Nanobody mutations against a Streptomyces YciI family protein

The target was a YciI family protein from Streptomyces, or possibly one domain of it.

Target sequence: MAKFMFLLYEDETPYIDGGDDYNNQMGKLHGEFVAANQPAVIDGHGLQLTSSACSVREGVVHNTPFAESPHPLGGYYLVEAPDMAAAVELAKRVPVVNGGVEVRPIETFEGGR

Starting nanobody (VHH), numbered sequentially along the chain like the target: DVQLVESGGGSVQAGGSLRLSCAASGRTSGIKLYAWFRQAPGKEREFVVAILLIFDYESYADSVKGRFTISVDNAKDTVYLQMNSLKPEDTAVYYCAANLGLNIDEEYLQYWGLGTQVTVSS

All complexes described here were modelled, so both the structures and the binding outcomes are predictions rather than measurements.

Trial 1. L52D, Y57Q, L102R and Y108F were made together. In CDR2, Leu52 had touched the target's Gly31 and Val34, and Tyr57 its Lys28, Gly31 and Glu32. In CDR3, Leu102 had packed against target Val34, Asp43, Gly44 and Tyr77, with backbone hydrogen bonds to Gln38 and Ile42, while Tyr108 had rested on Pro39. For this combination, the model expected binding to fall steeply, and the start remained the working design. The nanobody took a different pose: Asp52 and Gln57 had no stable contacts, Arg102 made only a backbone hydrogen bond to target Asp43, and Phe108 occupied much of Leu102's former patch. Losing hydrophobic packing probably hurt, though no single mutation could be blamed.

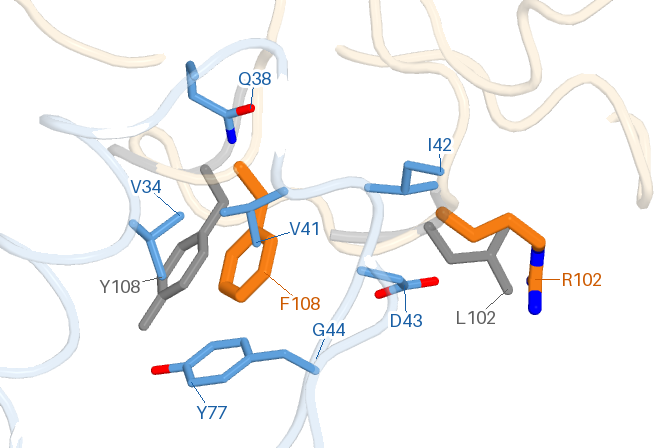
L102R and Y108F near target Val34, Asp43 and Tyr77, with the old binder laid onto the new pose; old side chains are gray, new ones orange and target residues blue. Here and below, any dashes link polar atoms that lie close in one sampled model; only those that persist from model to model count as bonds in the text.

Trial 2. L52R put a long, charged side chain where leucine had met Gly31 and Val34 of the target's helix. With this mutation, binding was likely to be poorer, and it was dropped. Arg52 kept only Val34. The binder's Leu102 lost its hydrogen bond to Gln38, and Tyr108 moved from target Pro39 to Ile42 and Glu80. This nonpolar spot seemed to suit a compact hydrophobic residue better.

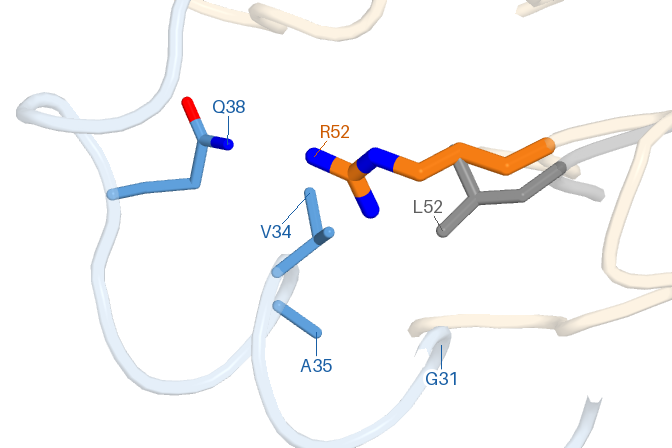
L52R beside target Gly31, Val34, Ala35 and Gln38.

Trial 3. L100G removed a CDR3 side chain that had only grazed the target's Asp43. Binding held steady, per the model, and the working design was unchanged. Gly100 was just as peripheral, suggesting that the leucine had contributed little.

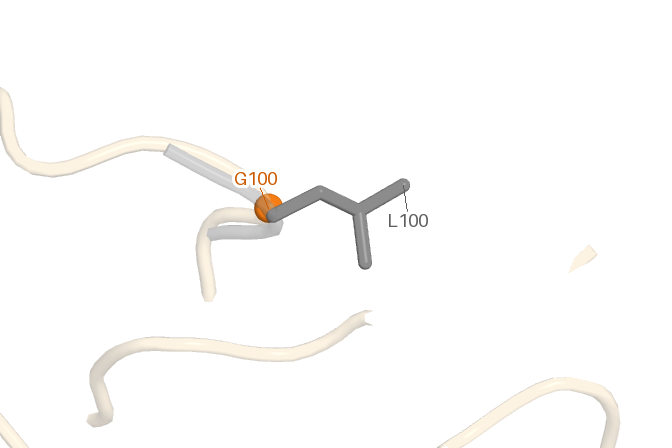
L100G, with no target residue close enough to draw.

Trial 4. K32G removed a CDR1 lysine that had formed a salt bridge with target Asp43 and had both packed against and hydrogen-bonded to His45. Next to the working design, this variant was predicted to bind far worse and was discarded. Gly32 made no lasting contact, and the binder's Leu52 slipped off Gly31. The charge pair and the histidine contacts had probably anchored CDR1 to the target's strand.

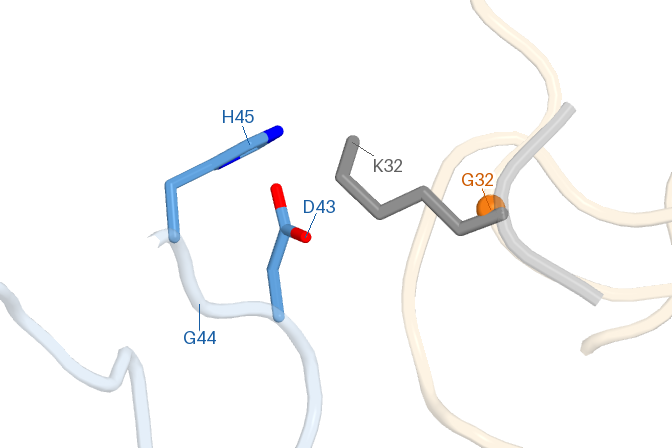
K32G opposite target Asp43, Gly44 and His45.

Trial 5. L100Y placed an aromatic ring where leucine had brushed target Asp43. After this mutation, the binder likely bound as before, so leucine stayed. Tyr100 hardly reached Asp43 either, and its bulk apparently found nothing to pack against.

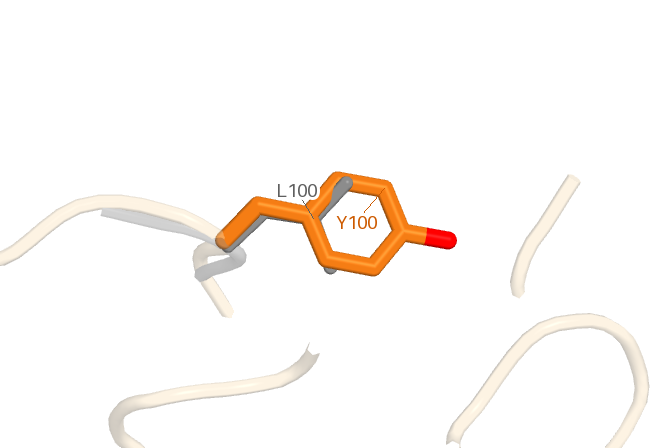
L100Y, with no target residue near enough to show.

Trial 6. F55V shrank a CDR2 residue whose ring had covered the target's Gly27, His30, Gly31, Val34 and Tyr77. The model expected binding to fall, and phenylalanine was retained. Val55 reached only Gly27. Glycines leave a helix face open to a broad, flat side chain, and valine was probably too short to fill that space.

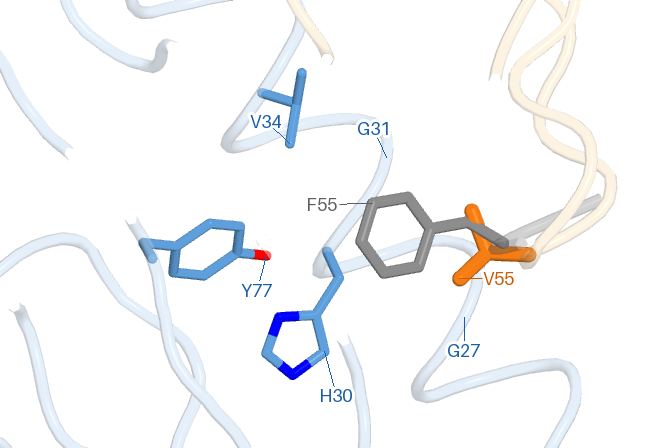
F55V with target Gly27, His30, Gly31, Val34 and Tyr77.

Trial 7. D105L replaced a CDR3 aspartate that had scarcely touched target Gln38 and Pro39. With this mutation, binding was likely to be better, and the variant became the working design. Leu105 packed against both residues, although the binder's Leu102 lost contact with Gly44. Removing a negative charge beside this uncharged loop may have mattered more than the added packing.

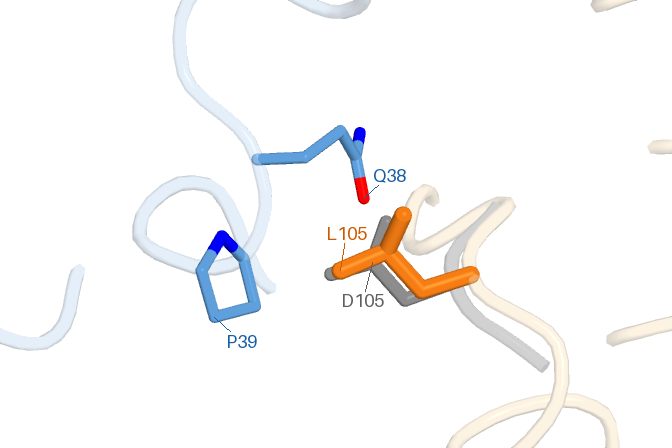
D105L beside target Gln38 and Pro39.

Trial 8. F55S put a small polar residue in place of the ring spanning target Gly27, His30, Gly31, Val34 and Tyr77. Binding dropped sharply, per the model, and the mutation was rejected. Ser55 touched only Lys28 and Gly31, and other binder residues shifted: Tyr57 left those same target residues for Ala35, and Leu105 lost Gln38. Serine fared worse than valine had, suggesting that both size and hydrophobicity mattered here.

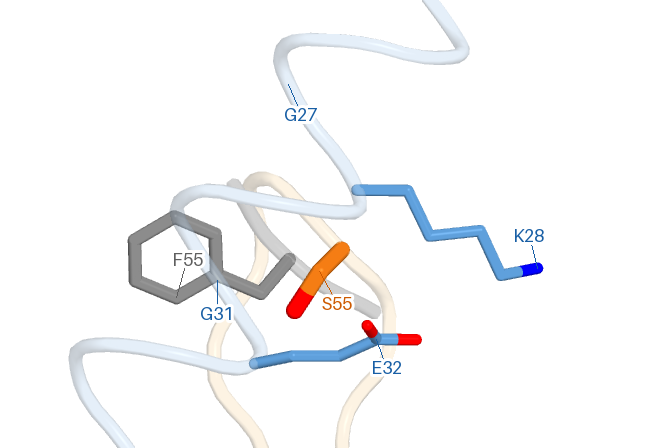
F55S near target Gly27, Lys28, Gly31 and Glu32, with the old binder laid onto the new pose.

Trial 9. Y57D introduced an acid where tyrosine had lain along the target's Lys28, Gly31 and Glu32. Next to the working design, the variant was predicted to bind much worse, so tyrosine stayed. Asp57 kept only Gly31, while the binder's Phe55, Leu105 and Tyr108 lost Gly27, Gln38 and Pro39, respectively. A carboxylate near target Glu32 may have been repelled, unsettling the wider interface.

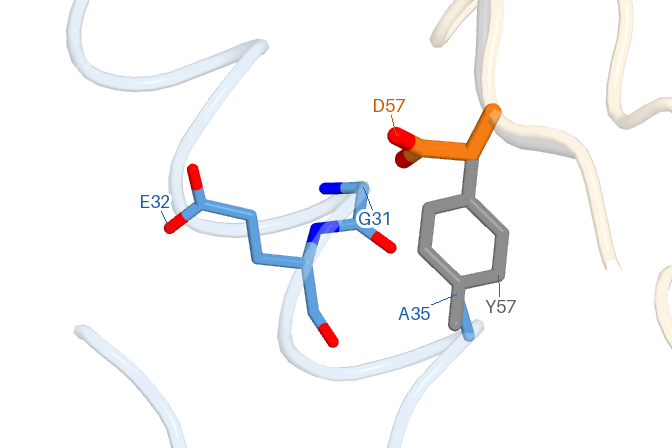
Y57D near target Gly31, Glu32 and Ala35, with the old binder laid onto the new pose.

Trial 10. L100T exchanged the leucine at the fringe of target Asp43 for a small, branched, polar residue. Afterwards the binder likely bound as before, and the mutation was not kept. Thr100 remained marginal, as glycine and tyrosine had, so the position appeared indifferent to side-chain size.

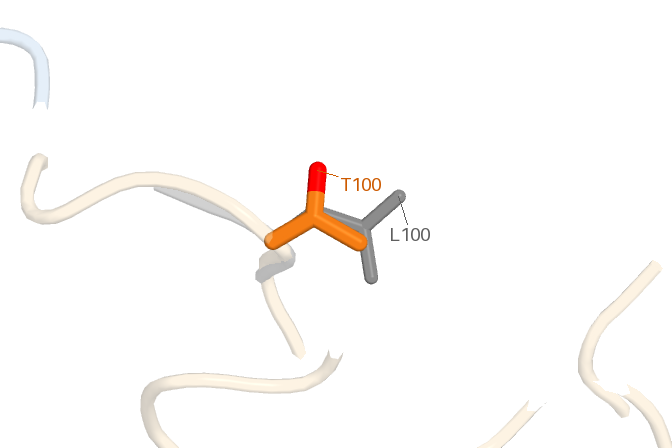
L100T, with no target residue within drawing range.

Trial 11. I31V shortened a CDR1 residue that had no stable contact with the target. The model expected binding to hold, and the working design stood. Val31 made no lasting contact either, which probably explained the neutral result.

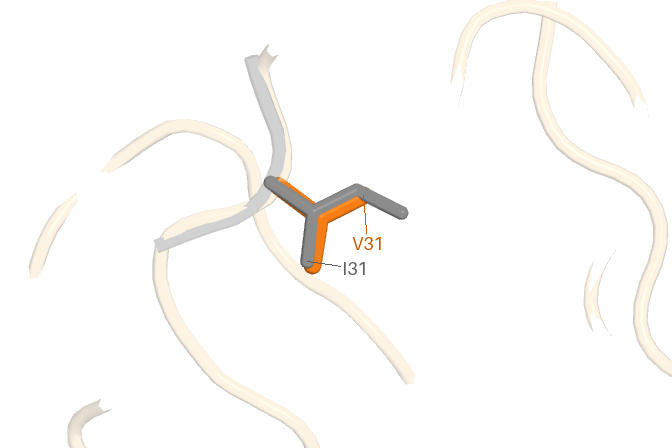
I31V, with no target residue close enough to appear.

Trial 12. I104R changed a CDR3 residue that had packed against target Gln38 and hydrogen-bonded to it through the backbone. With arginine there, binding was likely to be poorer, and it was set aside. Arg104 kept the packing but not the hydrogen bond; the binder's Phe55 lost Val34, while Leu102 gained packing on Ile42. The flexible, charged side chain may have seated the loop less well.

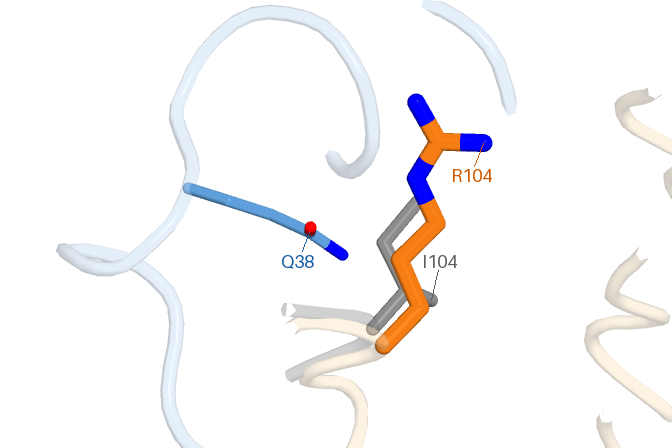
I104R next to target Gln38.

Trial 13. N103R replaced a CDR3 asparagine that had hydrogen-bonded to target Gln38 and to the backbone of Pro39 and Val41. Binding rose, per the model, and the mutation joined the working design. Arg103 kept the bond to Pro39, packed against Pro39 and Ile42, and formed a salt bridge with target Glu80. Nonpolar contact with the loop may have helped, and the gain could not simply be assigned to the charge pair.

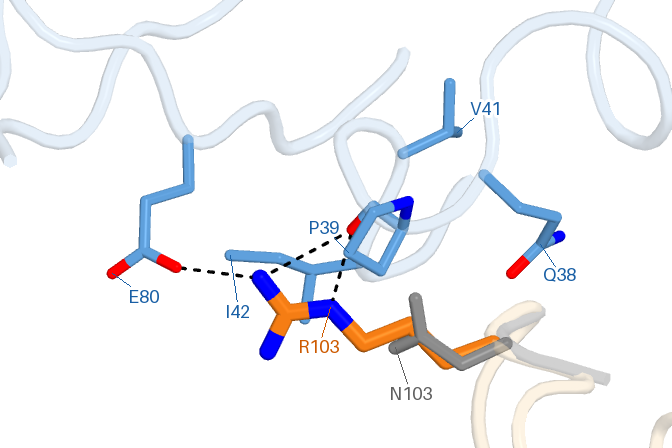
N103R among target Gln38, Pro39, Val41, Ile42 and Glu80.

Trial 14. S29D, I54M, L100N and I104Y were combined. Ser29 in CDR1 had made no stable contact, Ile54 in CDR2 had grazed target Gly44, Leu100 had grazed Asp43, and Ile104 had held Gln38 by packing and a backbone hydrogen bond. Next to the working design, this variant was predicted to bind better, and all four mutations were carried forward. Met54 packed against target Gly44 and His45, and Tyr104 added Ala35 while preserving the Gln38 interactions. Asp29 and Asn100 were as detached as their predecessors. The added packing was a plausible cause, but no mutation was tested alone.

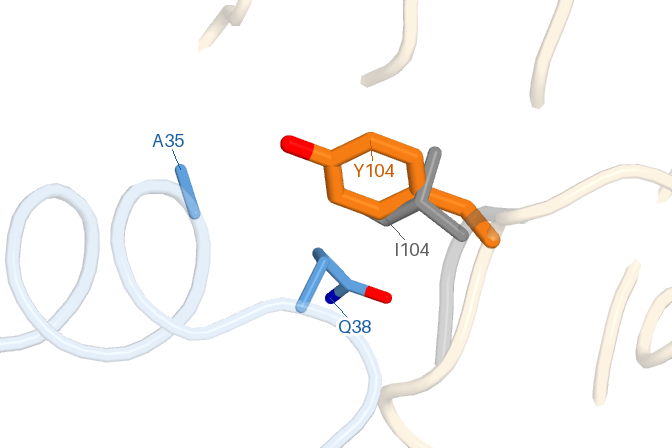
I104Y against target Ala35 and Gln38.

Trial 15. R103V removed the arginine that had hydrogen-bonded to target Pro39, packed against Pro39 and Ile42, and paired with Glu80. After this mutation, the binder likely bound as before, and arginine was retained. Val103 kept only the packing on Pro39. The salt bridge therefore seemed dispensable; covering the proline, which both arginine and valine did, may have been what counted.

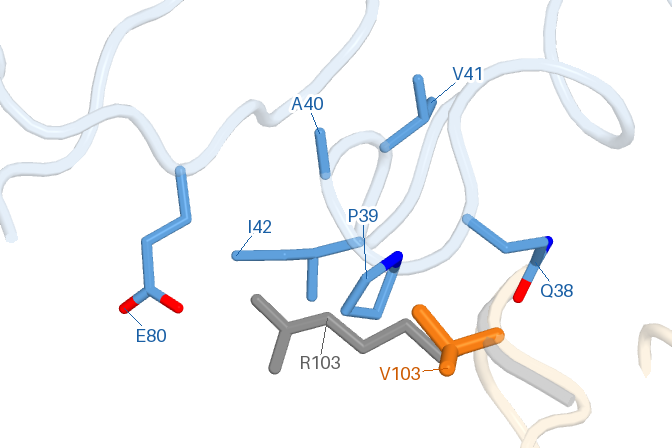
R103V with target Gln38, Pro39, Ile42 and Glu80.

Trial 16. Y57V trimmed the tyrosine that by then lay across target Lys28, Gly31, Glu32 and Ala35. The model expected binding to hold, leaving the working design unchanged. Val57 kept Lys28 and Gly31. The binder's Leu52 gained Gly31, while Met54 lost His45 and both Phe55 and Leu102 lost Tyr77. Those losses did not show in the outcome. A small nonpolar residue apparently sufficed, suggesting that aspartate's earlier penalty came from its charge more than its size.

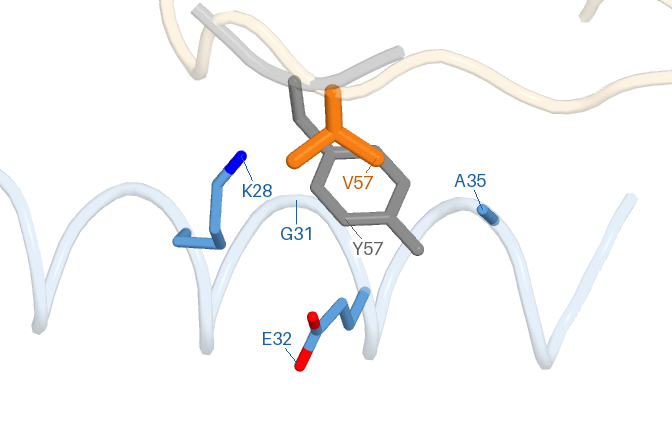
Y57V along target Lys28, Gly31, Glu32 and Ala35.

Trial 17. K32R, L52P, S59R and Y104V were made together. Lys32 had engaged target Asp43 and His45, Leu52 had touched Val34, Ser59 in CDR2 had brushed Ala35, and Tyr104 had contacted Ala35 and Gln38. With these mutations, binding was likely to be far poorer, and none was kept. Arg32 preserved the salt bridge and added hydrogen bonds to His45 and the Gly44 backbone, while Arg59 stayed marginal. Pro52 lost its target contact, Val104 lost Ala35, and Leu102 lost Tyr77. Proline may have distorted CDR2, but the individual effects could not be separated.

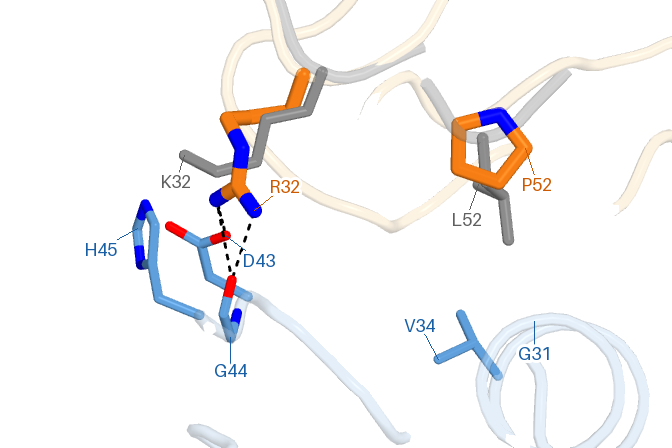
K32R and L52P near target Gly31, Val34, Asp43, Gly44 and His45.

Trial 18. L52K, Y57F, L105F and Y108W altered the residues that had rested, respectively, on target Val34, the helix from Lys28 to Ala35, Gln38 and Pro39, and Pro39 alone. Binding dropped steeply, per the model, and the working design stood. The variant could not be placed reliably on the target, so no contacts explained the result. A charge at position 52 or crowding around target Pro39 was only a possible cause.

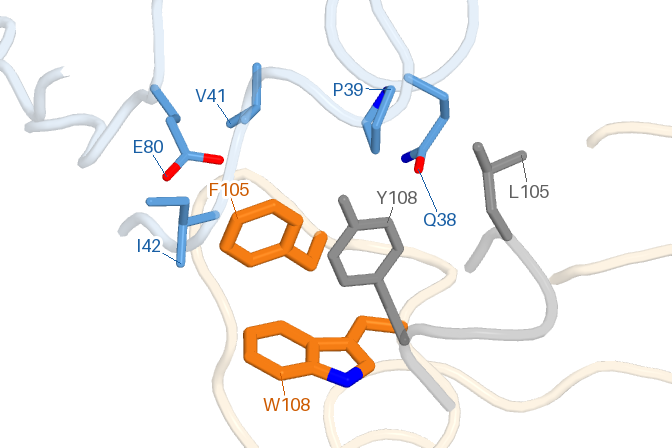
L105F and Y108W near target Gln38, Pro39, Ile42 and Glu80, with the variant laid onto the earlier design's pose.

Trial 19. L105S substituted a small polar residue for the leucine packed against target Gln38 and Pro39. Next to the working design, the variant was predicted to bind about equally well, and leucine stayed. Ser105 only skimmed those residues, as aspartate had. This suggested that the earlier gain came mainly from removing the acid.

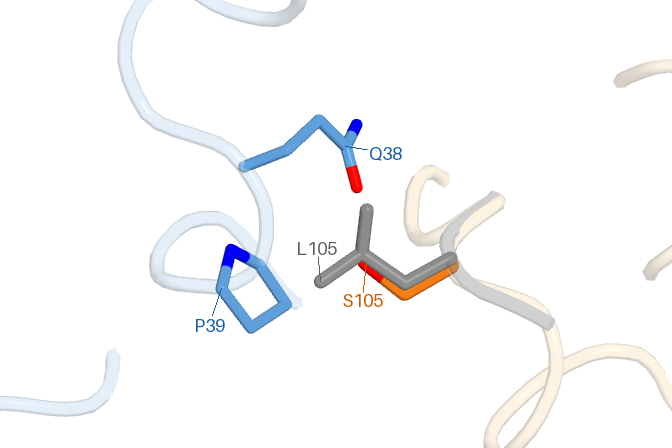
L105S beside target Gln38 and Pro39.

The best design was the one from trial 14, carrying S29D, I54M, L100N, N103R, I104Y and D105L. It was predicted to bind far better than the start, with a confidently modelled interface.

Final sequence: DVQLVESGGGSVQAGGSLRLSCAASGRTDGIKLYAWFRQAPGKEREFVVAILLMFDYESYADSVKGRFTISVDNAKDTVYLQMNSLKPEDTAVYYCAANNGLRYLEEYLQYWGLGTQVTVSS

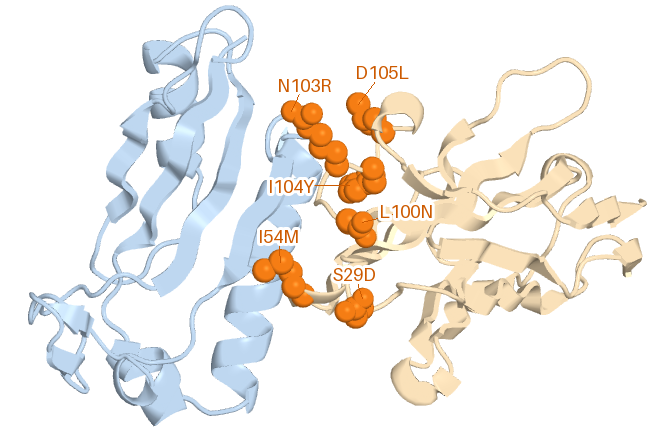
The final complex, with the target pale blue, the binder pale orange and side chains that differ from the start as orange spheres.

The predictions favored a binder that covered the target's helix from Gly27 to Ala35 with nonpolar side chains and paired a positive charge with its Asp43. On the binder, that meant lysine at 32, a large aromatic at 55, leucine at 52, and tyrosine or valine at 57. Leu102 linked the target's helix and strands through packing and backbone hydrogen bonds, although it was never mutated alone. Around target Gln38 and Pro39, the predictions favored arginine or valine at 103, isoleucine or tyrosine at 104, and an uncharged residue at 105. Met54 and Tyr104 added packing, without proof of individual benefit. Binder position 100 tolerated varied side chains, and 31 accepted valine. The changes to avoid, according to the model, were glycine at 32, small residues at 55, arginine at 52 or 104, and aspartate at 57 or 105.